# Designing an antibody Fv against a SAP domain-containing protein

The target is a SAP domain-containing protein from Chloroflexota, possibly just one domain of it.

Target sequence: MDFEEFLQHFRSDDLSYALKSLELPTTGNKPDRVSRLVDLEKNGTEVKQILRAFRVDDVKRAAKSVGLI

Starting Fv, numbered sequentially along each chain: VH: QVQLQQSAAELARPGASVKMSCKASGYTFTGYFMHWVKQRPGQGLEWIGYIDPYDGDTEYNQNFKDKTTLTADKSSSTAYMQLNSLTSEDSAVYYCARTGGHSGFAYWGQGTLVTVSA VL: DIVLTQSPASLAVSLGQRATISCRASESLENSILAFLNWFQQTPGQPPKLLIYGTSNLASGVPARFSGSGSGTDFSLNIHPMEEDDTAMYFCQQLDLVTVTFGGGTKLEIK

Modelled complex:
């Protein structure tokens, strides 16, 4: 599963929280928010570092949703 | 401001059950898991498990899986923990706790003392 | 499950000196998709109070004389300078996507 696909399992509010923590724009719809986080990964930010910007409960919920845990 | 208010102390006999509550205020109840932690007198902390109030999903420490039941009521913003088949080993303070916006347990209830006595 | 071993179990430190408490994990926290090492203070009759989250981040309202460090399996809590109010139990905690684990605790008191 790629990172963009994983991000679809987060709520739009969860994505907004992470973007704010990373000091990135929170504007737009869910696809816009996903795109900004994907761009971070494509520009060299490690997936683990991006996930640390979320509330841990949001990451747990998404991971359970995709069957990773 | 975030507050977790726990129910009053319980005195119970061996073999009985008790159900305690943790009422949340000052945040969106369904946005965070509610964790439960046990502490026996003069002892360390044991993680019991959590409930996701959004959908009722739970995860238990294996040591508590047959002992405890976690539930939540969205309409009252209250999480519950039931302890079954009580023994003296269940005598402890039980805390509810929530993570902050980060990973740590930033918010704790005041604790509910359970005393199991013959 | 990850086991956290704290050392020492008990520590006495003179006012103004440095207290160092160690927490060792049974396996590297780097092995998890997402794992955190946190520190708590607890005084008798009170719930635990979060001091440090994510290895080294100071929790809100916690004085700067508290600091955390470490990586992999080895983590430390430092208190410098030691003050009278720092007499308490201290616990480390590991939190990952699956479980939560606490260390056994370290009793810290004024020498």

All structures and binding effects described here are predicted by computation, not measured.

## CDR-H3 and the VL loops

Problem: What does VH p.Gly101Ser do in CDR-H3?

Solution: The ranking hardly moves, so the starting design remains the template. Serine keeps glycine's hydrogen bond to target Tyr17, which uses the backbone and needs no side chain.

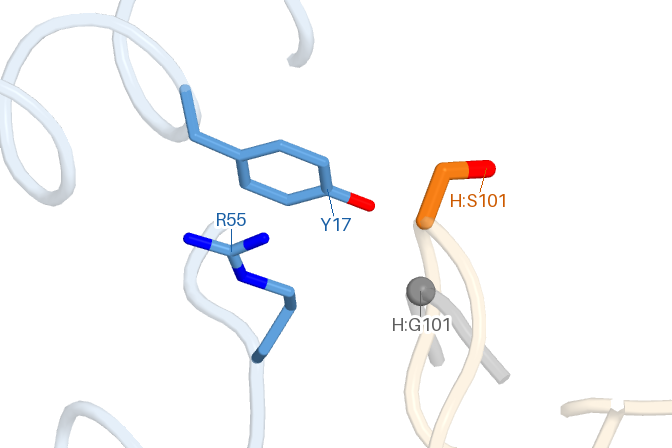
VH p.Gly101Ser near target Tyr17 and Arg55, with the old side chain gray, the new one orange and target residues blue. Throughout, dashed lines are the polar contacts of just the one model drawn; only those that persist from model to model count as bonds in the text.

Problem: How do VL p.Leu97Phe and p.Val98Ile affect CDR-L3?

Solution: Predicted binding is about the same, and neither is kept. Phe97 trades target Lys60 for Ala63 while retaining Val59 and Ile69, and Ile98 still meets Ile69. This greasy patch seems to tolerate larger side chains without rewarding them.

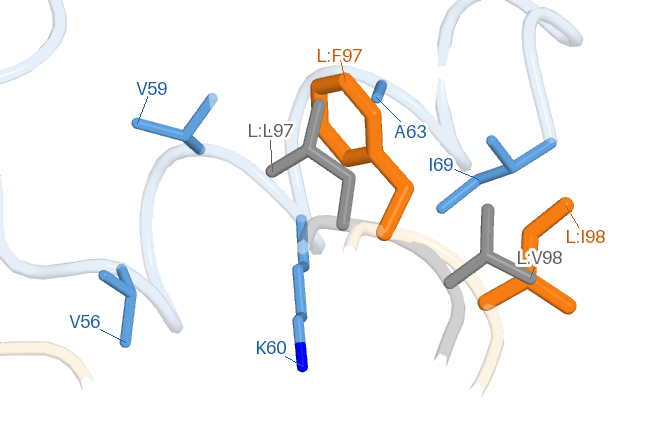
VL p.Leu97Phe and p.Val98Ile with target Val59, Lys60, Ala63 and Ile69.

Problem: What follows from adding a hydroxyl to CDR-L1 with VL p.Phe36Tyr?

Solution: The modelled interface improves, and this mutant becomes the template. The ring still rests on target Arg52 and Val56, so the gain may be indirect. VH Gly101 exchanges its bond to target Tyr17 for one to the Val56 backbone, while VH His102 gains a bond to the target Arg52 backbone and contact with Ala53.

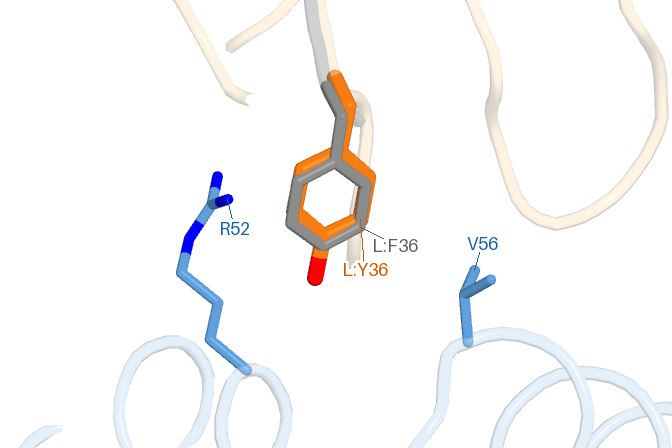
VL p.Phe36Tyr beside target Arg52 and Val56.

## The VH and VL flanks

Problem: How does VH p.Tyr54Arg in CDR-H2 fare with VL p.Ile33Leu in CDR-L1?

Solution: The mutant ranks higher and is the new template. VL Leu33 settles against target Leu51, which isoleucine only grazed. VH Arg54 extends tyrosine's contact with target Arg11 to Arg61, despite their like charges. Closer packing may outweigh repulsion, but neither mutation is tested alone.

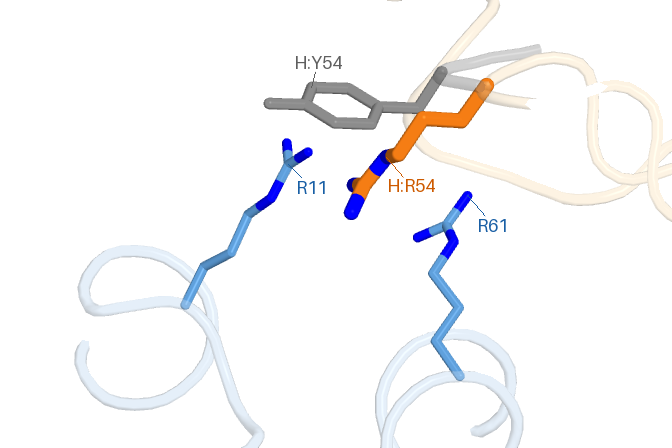
VH p.Tyr54Arg near target Arg11 and Arg61.

Problem: What happens in CDR-H3 with VH p.His102Val?

Solution: The modelled interaction gets weaker, and histidine stays. It touches target Tyr17 and Ala53 and hydrogen-bonds to Ser21 and the Arg52 backbone. Nonpolar valine keeps only the Ala53 contact.

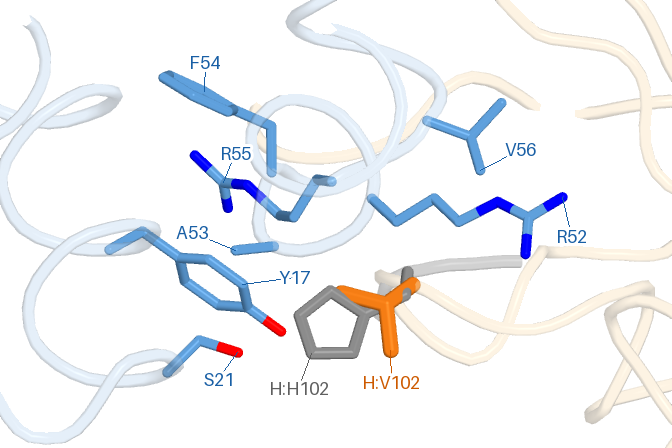
VH p.His102Val with target Tyr17, Ser21, Arg52 and Ala53.

Problem: What comes of VH p.Arg54Gly with VL p.Leu34Phe, p.Ala35Val and p.Gly54Ser?

Solution: The set is predicted to diminish binding and is dropped. VH Gly54 gives up most of arginine's contact. VL Phe34 keeps target Val59 but loses Leu51 and Arg52, and VL Val35 loses a backbone bond to target Arg52. VL position 54 makes no lasting contact either way. Any of these losses could contribute.

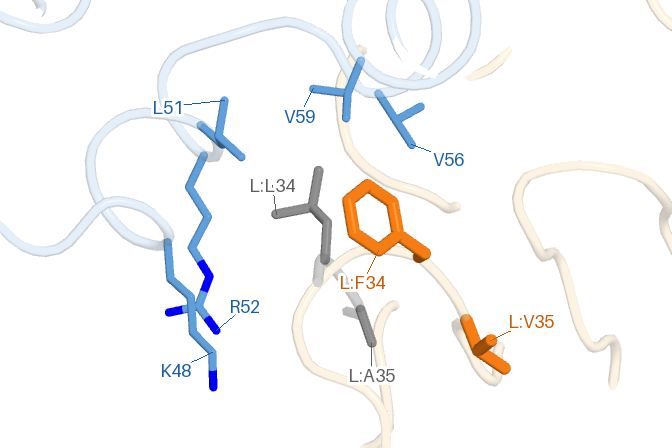
VL p.Leu34Phe and p.Ala35Val near target Leu51, Arg52 and Val59.

## CDR-H3 and the neighboring loops

Problem: How does VH p.His102Thr compare with the template?

Solution: It ranks about level and is not adopted. Like valine, threonine retains only target Ala53, so its contacts do not explain the difference. Its hydroxyl may be more comfortable in these polar surroundings.

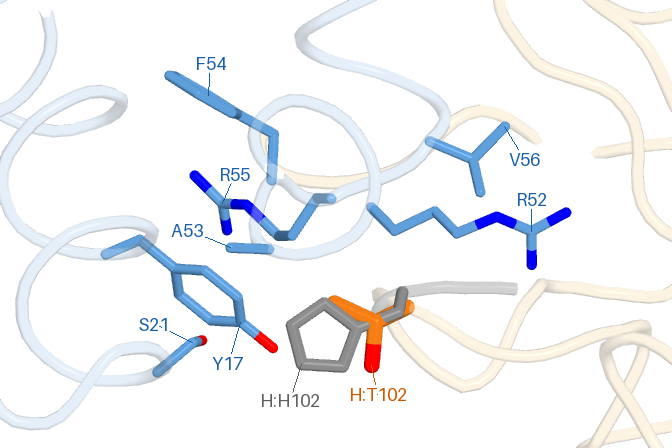
VH p.His102Thr with target Tyr17, Ser21, Arg52 and Ala53.

Problem: What about VH p.His102Asn with VL p.Ala35Ser?

Solution: The modelled interaction holds steady, leaving the template unchanged. VL Ser35 preserves the backbone bond to target Arg52. VH Asn102 only brushes target Arg52 and Val56, again suggesting that histidine's bonds are dispensable.

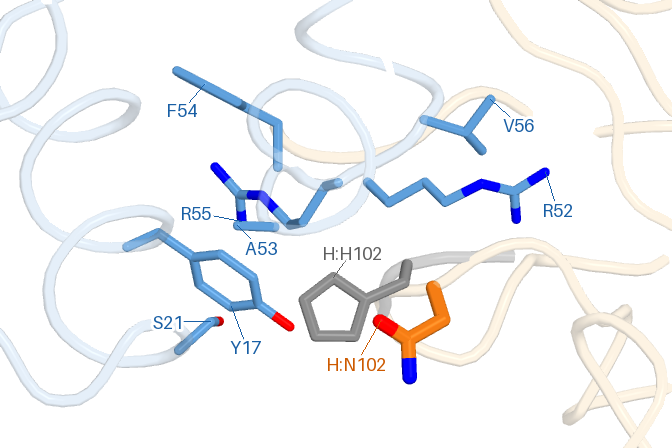
VH p.His102Asn near target Arg52 and Val56.

Problem: What is the effect of VH p.Asp52Ile and p.His102Leu with VL p.Leu33Ile and p.Leu34Ser?

Solution: The mutant ranks far lower and is discarded. It has no reliable modelled placement, so its contacts are unknown. It removes VH Asp52's salt bridge to target Arg61, VH His102's polar ring and both VL leucines touching target Leu51, but the cause cannot be singled out.

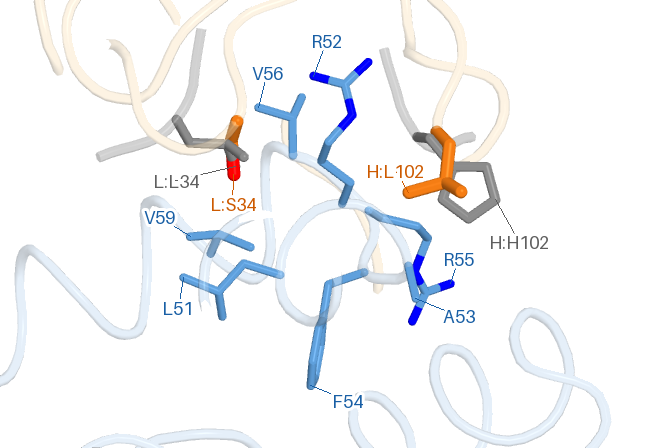
VH p.His102Leu and VL p.Leu34Ser with target Leu51, Arg52, Ala53 and Val59.

## CDR-H1, CDR-H2 and the VL loops

Problem: How do VH p.Asp57Met and p.Thr58Ser combine with VL p.Leu33Val and p.Leu97Lys?

Solution: The modelled interface deteriorates, and the template stands. Uncharged VH Met57 forfeits the salt bridge to target Lys64, and VH Ser58 loses a marginal contact there. VL Val33 still reaches target Leu51, but VL Lys97 loses target Val59 and Lys60, keeping only Ile69. Lost charge pairing and packing may both matter.

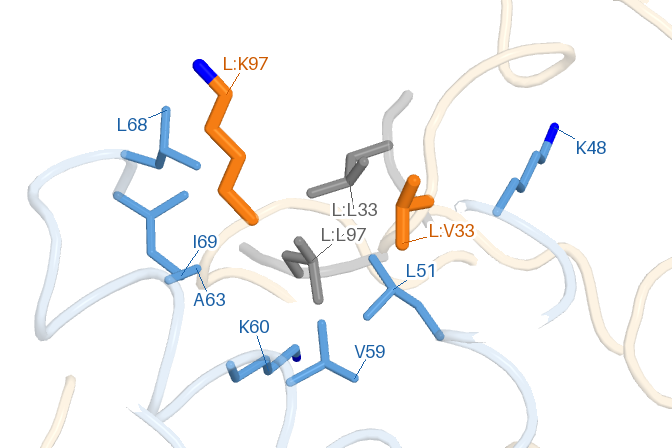
VL p.Leu97Lys and p.Leu33Val with target Leu51, Val59, Lys60 and Ile69.

Problem: What do VH p.Thr30Val in CDR-H1 and VL p.Leu95Gly in CDR-L3 do?

Solution: This mutant is predicted to bind worse and is set aside. VH Val30 keeps the backbone bond to target Arg61. However, VL Gly95 cannot cover target Val56 as leucine did, and VL Tyr36 loses that contact too. Uncovering this hydrophobic residue is a plausible cause.

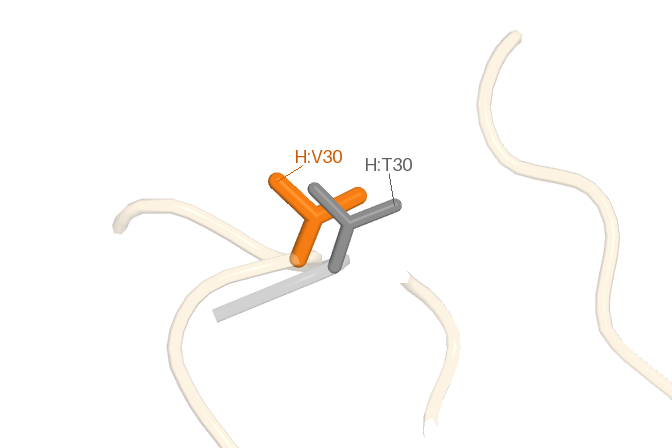
VH p.Thr30Val, with no target residue close enough to be drawn.

Problem: What results from VH p.Asp57Glu with VL p.Ala35Ser?

Solution: Predicted binding barely changes, so neither is retained. The longer acid still pairs with target Lys64, and serine keeps the backbone bond to target Arg52.

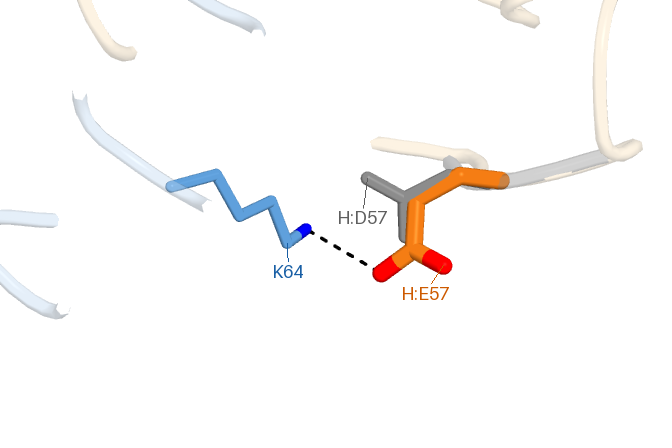
VH p.Asp57Glu beside target Lys64.

## Around CDR-H3 and CDR-L1

Problem: How does VH p.His102Tyr fare with VL p.Gly54Arg in CDR-L2?

Solution: The ranking is similar, and the template stays. VH Tyr102 bonds to the target Tyr17 backbone and lies against Ser21, Ala53, Phe54 and Arg55. VL Arg54, unlike glycine, bonds to the target Arg52 backbone. These gains may merely offset the bonds lost from VH His102 and VL Ala35.

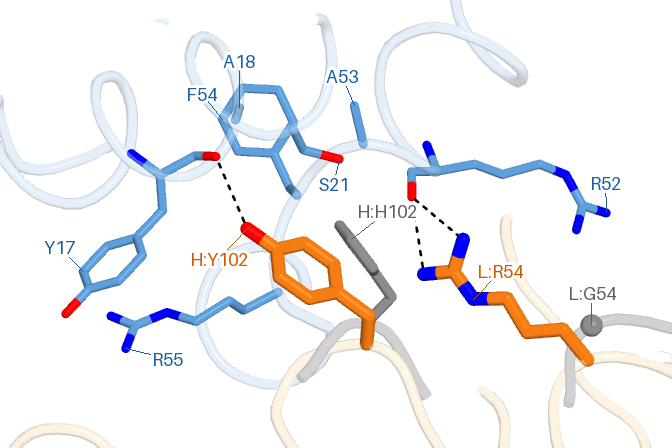
VH p.His102Tyr and VL p.Gly54Arg with target Tyr17, Ser21, Arg52 and Arg55.

Problem: What happens with VH p.Phe33Ile, p.His102Asn and p.Ser103Thr plus VL p.Glu30Asp?

Solution: The combination is predicted to boost binding and becomes the template. VH Ile33 keeps phenylalanine's contacts with target Asp57 and Lys60 but releases Arg61. VH Asn102 now touches target Tyr17 and bonds to Ser21. VH Thr103 still only skims target Val56, and VL Asp30 keeps the backbone bond to target Lys48.

Elsewhere, VH Tyr32 gains a hydrogen bond to target Arg55 and VL Tyr36 one to the target Arg52 backbone, although VH Glu59 loses its salt bridge to target Lys64. The Fv may sit better overall, but no single mutation can be credited.

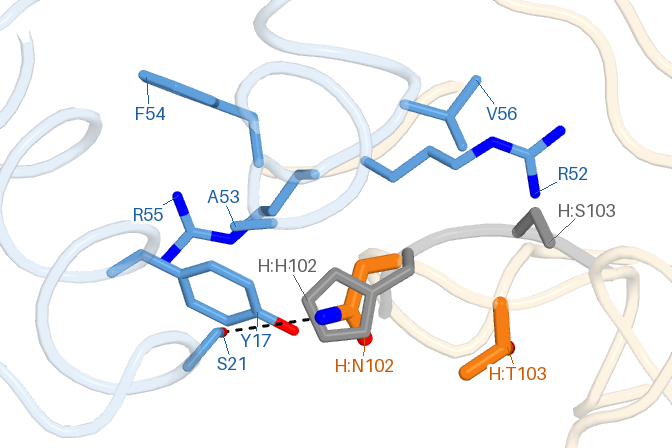
VH p.His102Asn and p.Ser103Thr with target Tyr17, Ser21 and Val56.

Problem: What do VH p.Asp57Tyr and p.Gly101Thr do alongside VL p.Asp30Ser and p.Ala35Trp?

Solution: The modelled interaction gets much weaker, and none is kept. VH Tyr57 touches target Lys64 but cannot form a salt bridge. VH Thr101 loses the backbone bond to target Val56, and VH Asn102 parts from target Tyr17 and Ser21, perhaps because branched threonine distorts the loop. Both VL positions keep their backbone bonds.

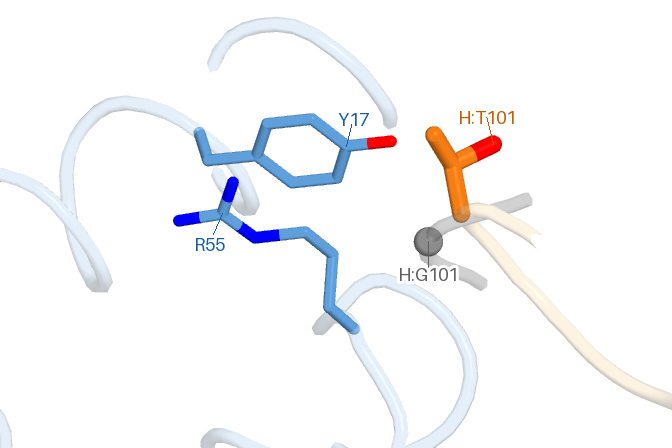
VH p.Gly101Thr near target Tyr17 and Arg55.

Problem: What follows from VH p.Arg54Trp with VL p.Tyr36Phe?

Solution: The mutant ranks lower, so the template remains. VH Trp54 loses target Arg11 and scarcely reaches Arg61. VL Phe36 keeps its packing but lacks the hydroxyl that bonded to the target Arg52 backbone. This fits the earlier preference for tyrosine, though both mutations may contribute.

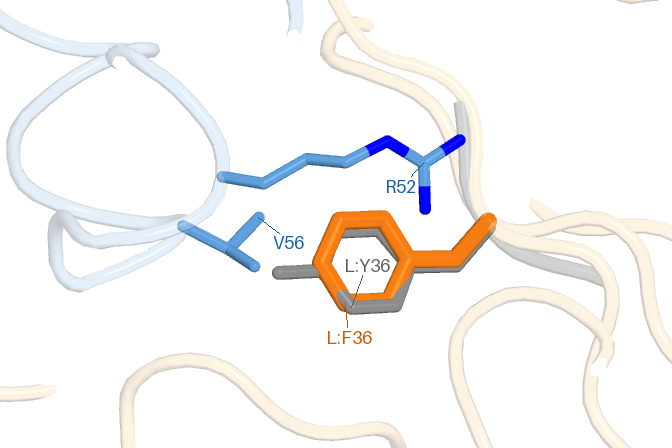
VL p.Tyr36Phe beside target Arg52 and Val56.

## The whole interface

The best design carries VH p.Phe33Ile, p.Tyr54Arg, p.His102Asn and p.Ser103Thr with VL p.Glu30Asp, p.Ile33Leu and p.Phe36Tyr. It ranks far higher than the start, and its interface is predicted with confidence.

Final sequence: VH: QVQLQQSAAELARPGASVKMSCKASGYTFTGYIMHWVKQRPGQGLEWIGYIDPRDGDTEYNQNFKDKTTLTADKSSSTAYMQLNSLTSEDSAVYYCARTGGNTGFAYWGQGTLVTVSA VL: DIVLTQSPASLAVSLGQRATISCRASESLDNSLLAYLNWFQQTPGQPPKLLIYGTSNLASGVPARFSGSGSGTDFSLNIHPMEEDDTAMYFCQQLDLVTVTFGGGTKLEIK

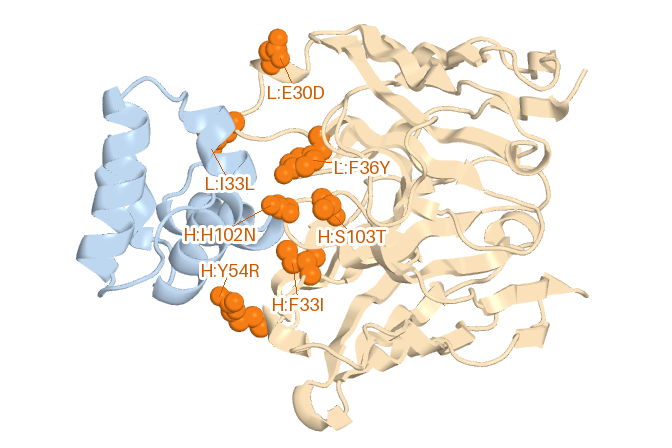
The final complex, with the target pale blue, the binder pale orange and side chains that differ from the start as orange spheres.

The predictions favor hydrophobic side chains at VL 33, 34, 95, 97 and 98, facing the target surface formed by Leu51, Val56, Val59 and Ile69. Tyrosine at VL 36, beside target Arg52 and Val56, is the only improvement traced to a single mutation. In VH, they favor Asp52 opposite target Arg61, either acid at 57 opposite target Lys64, a small residue at 101 and a side chain with a polar group at 102. VH Ile33 and Arg54 belong to higher-ranking combinations, though their own contributions are uncertain.

The predictions argue against valine at VH 102. With less certainty, because the mutations came in groups, they also argue against removing the CDR-H2 acids, putting threonine at VH 101, or replacing the VL leucines at 34, 95 and 97 with tiny or charged residues.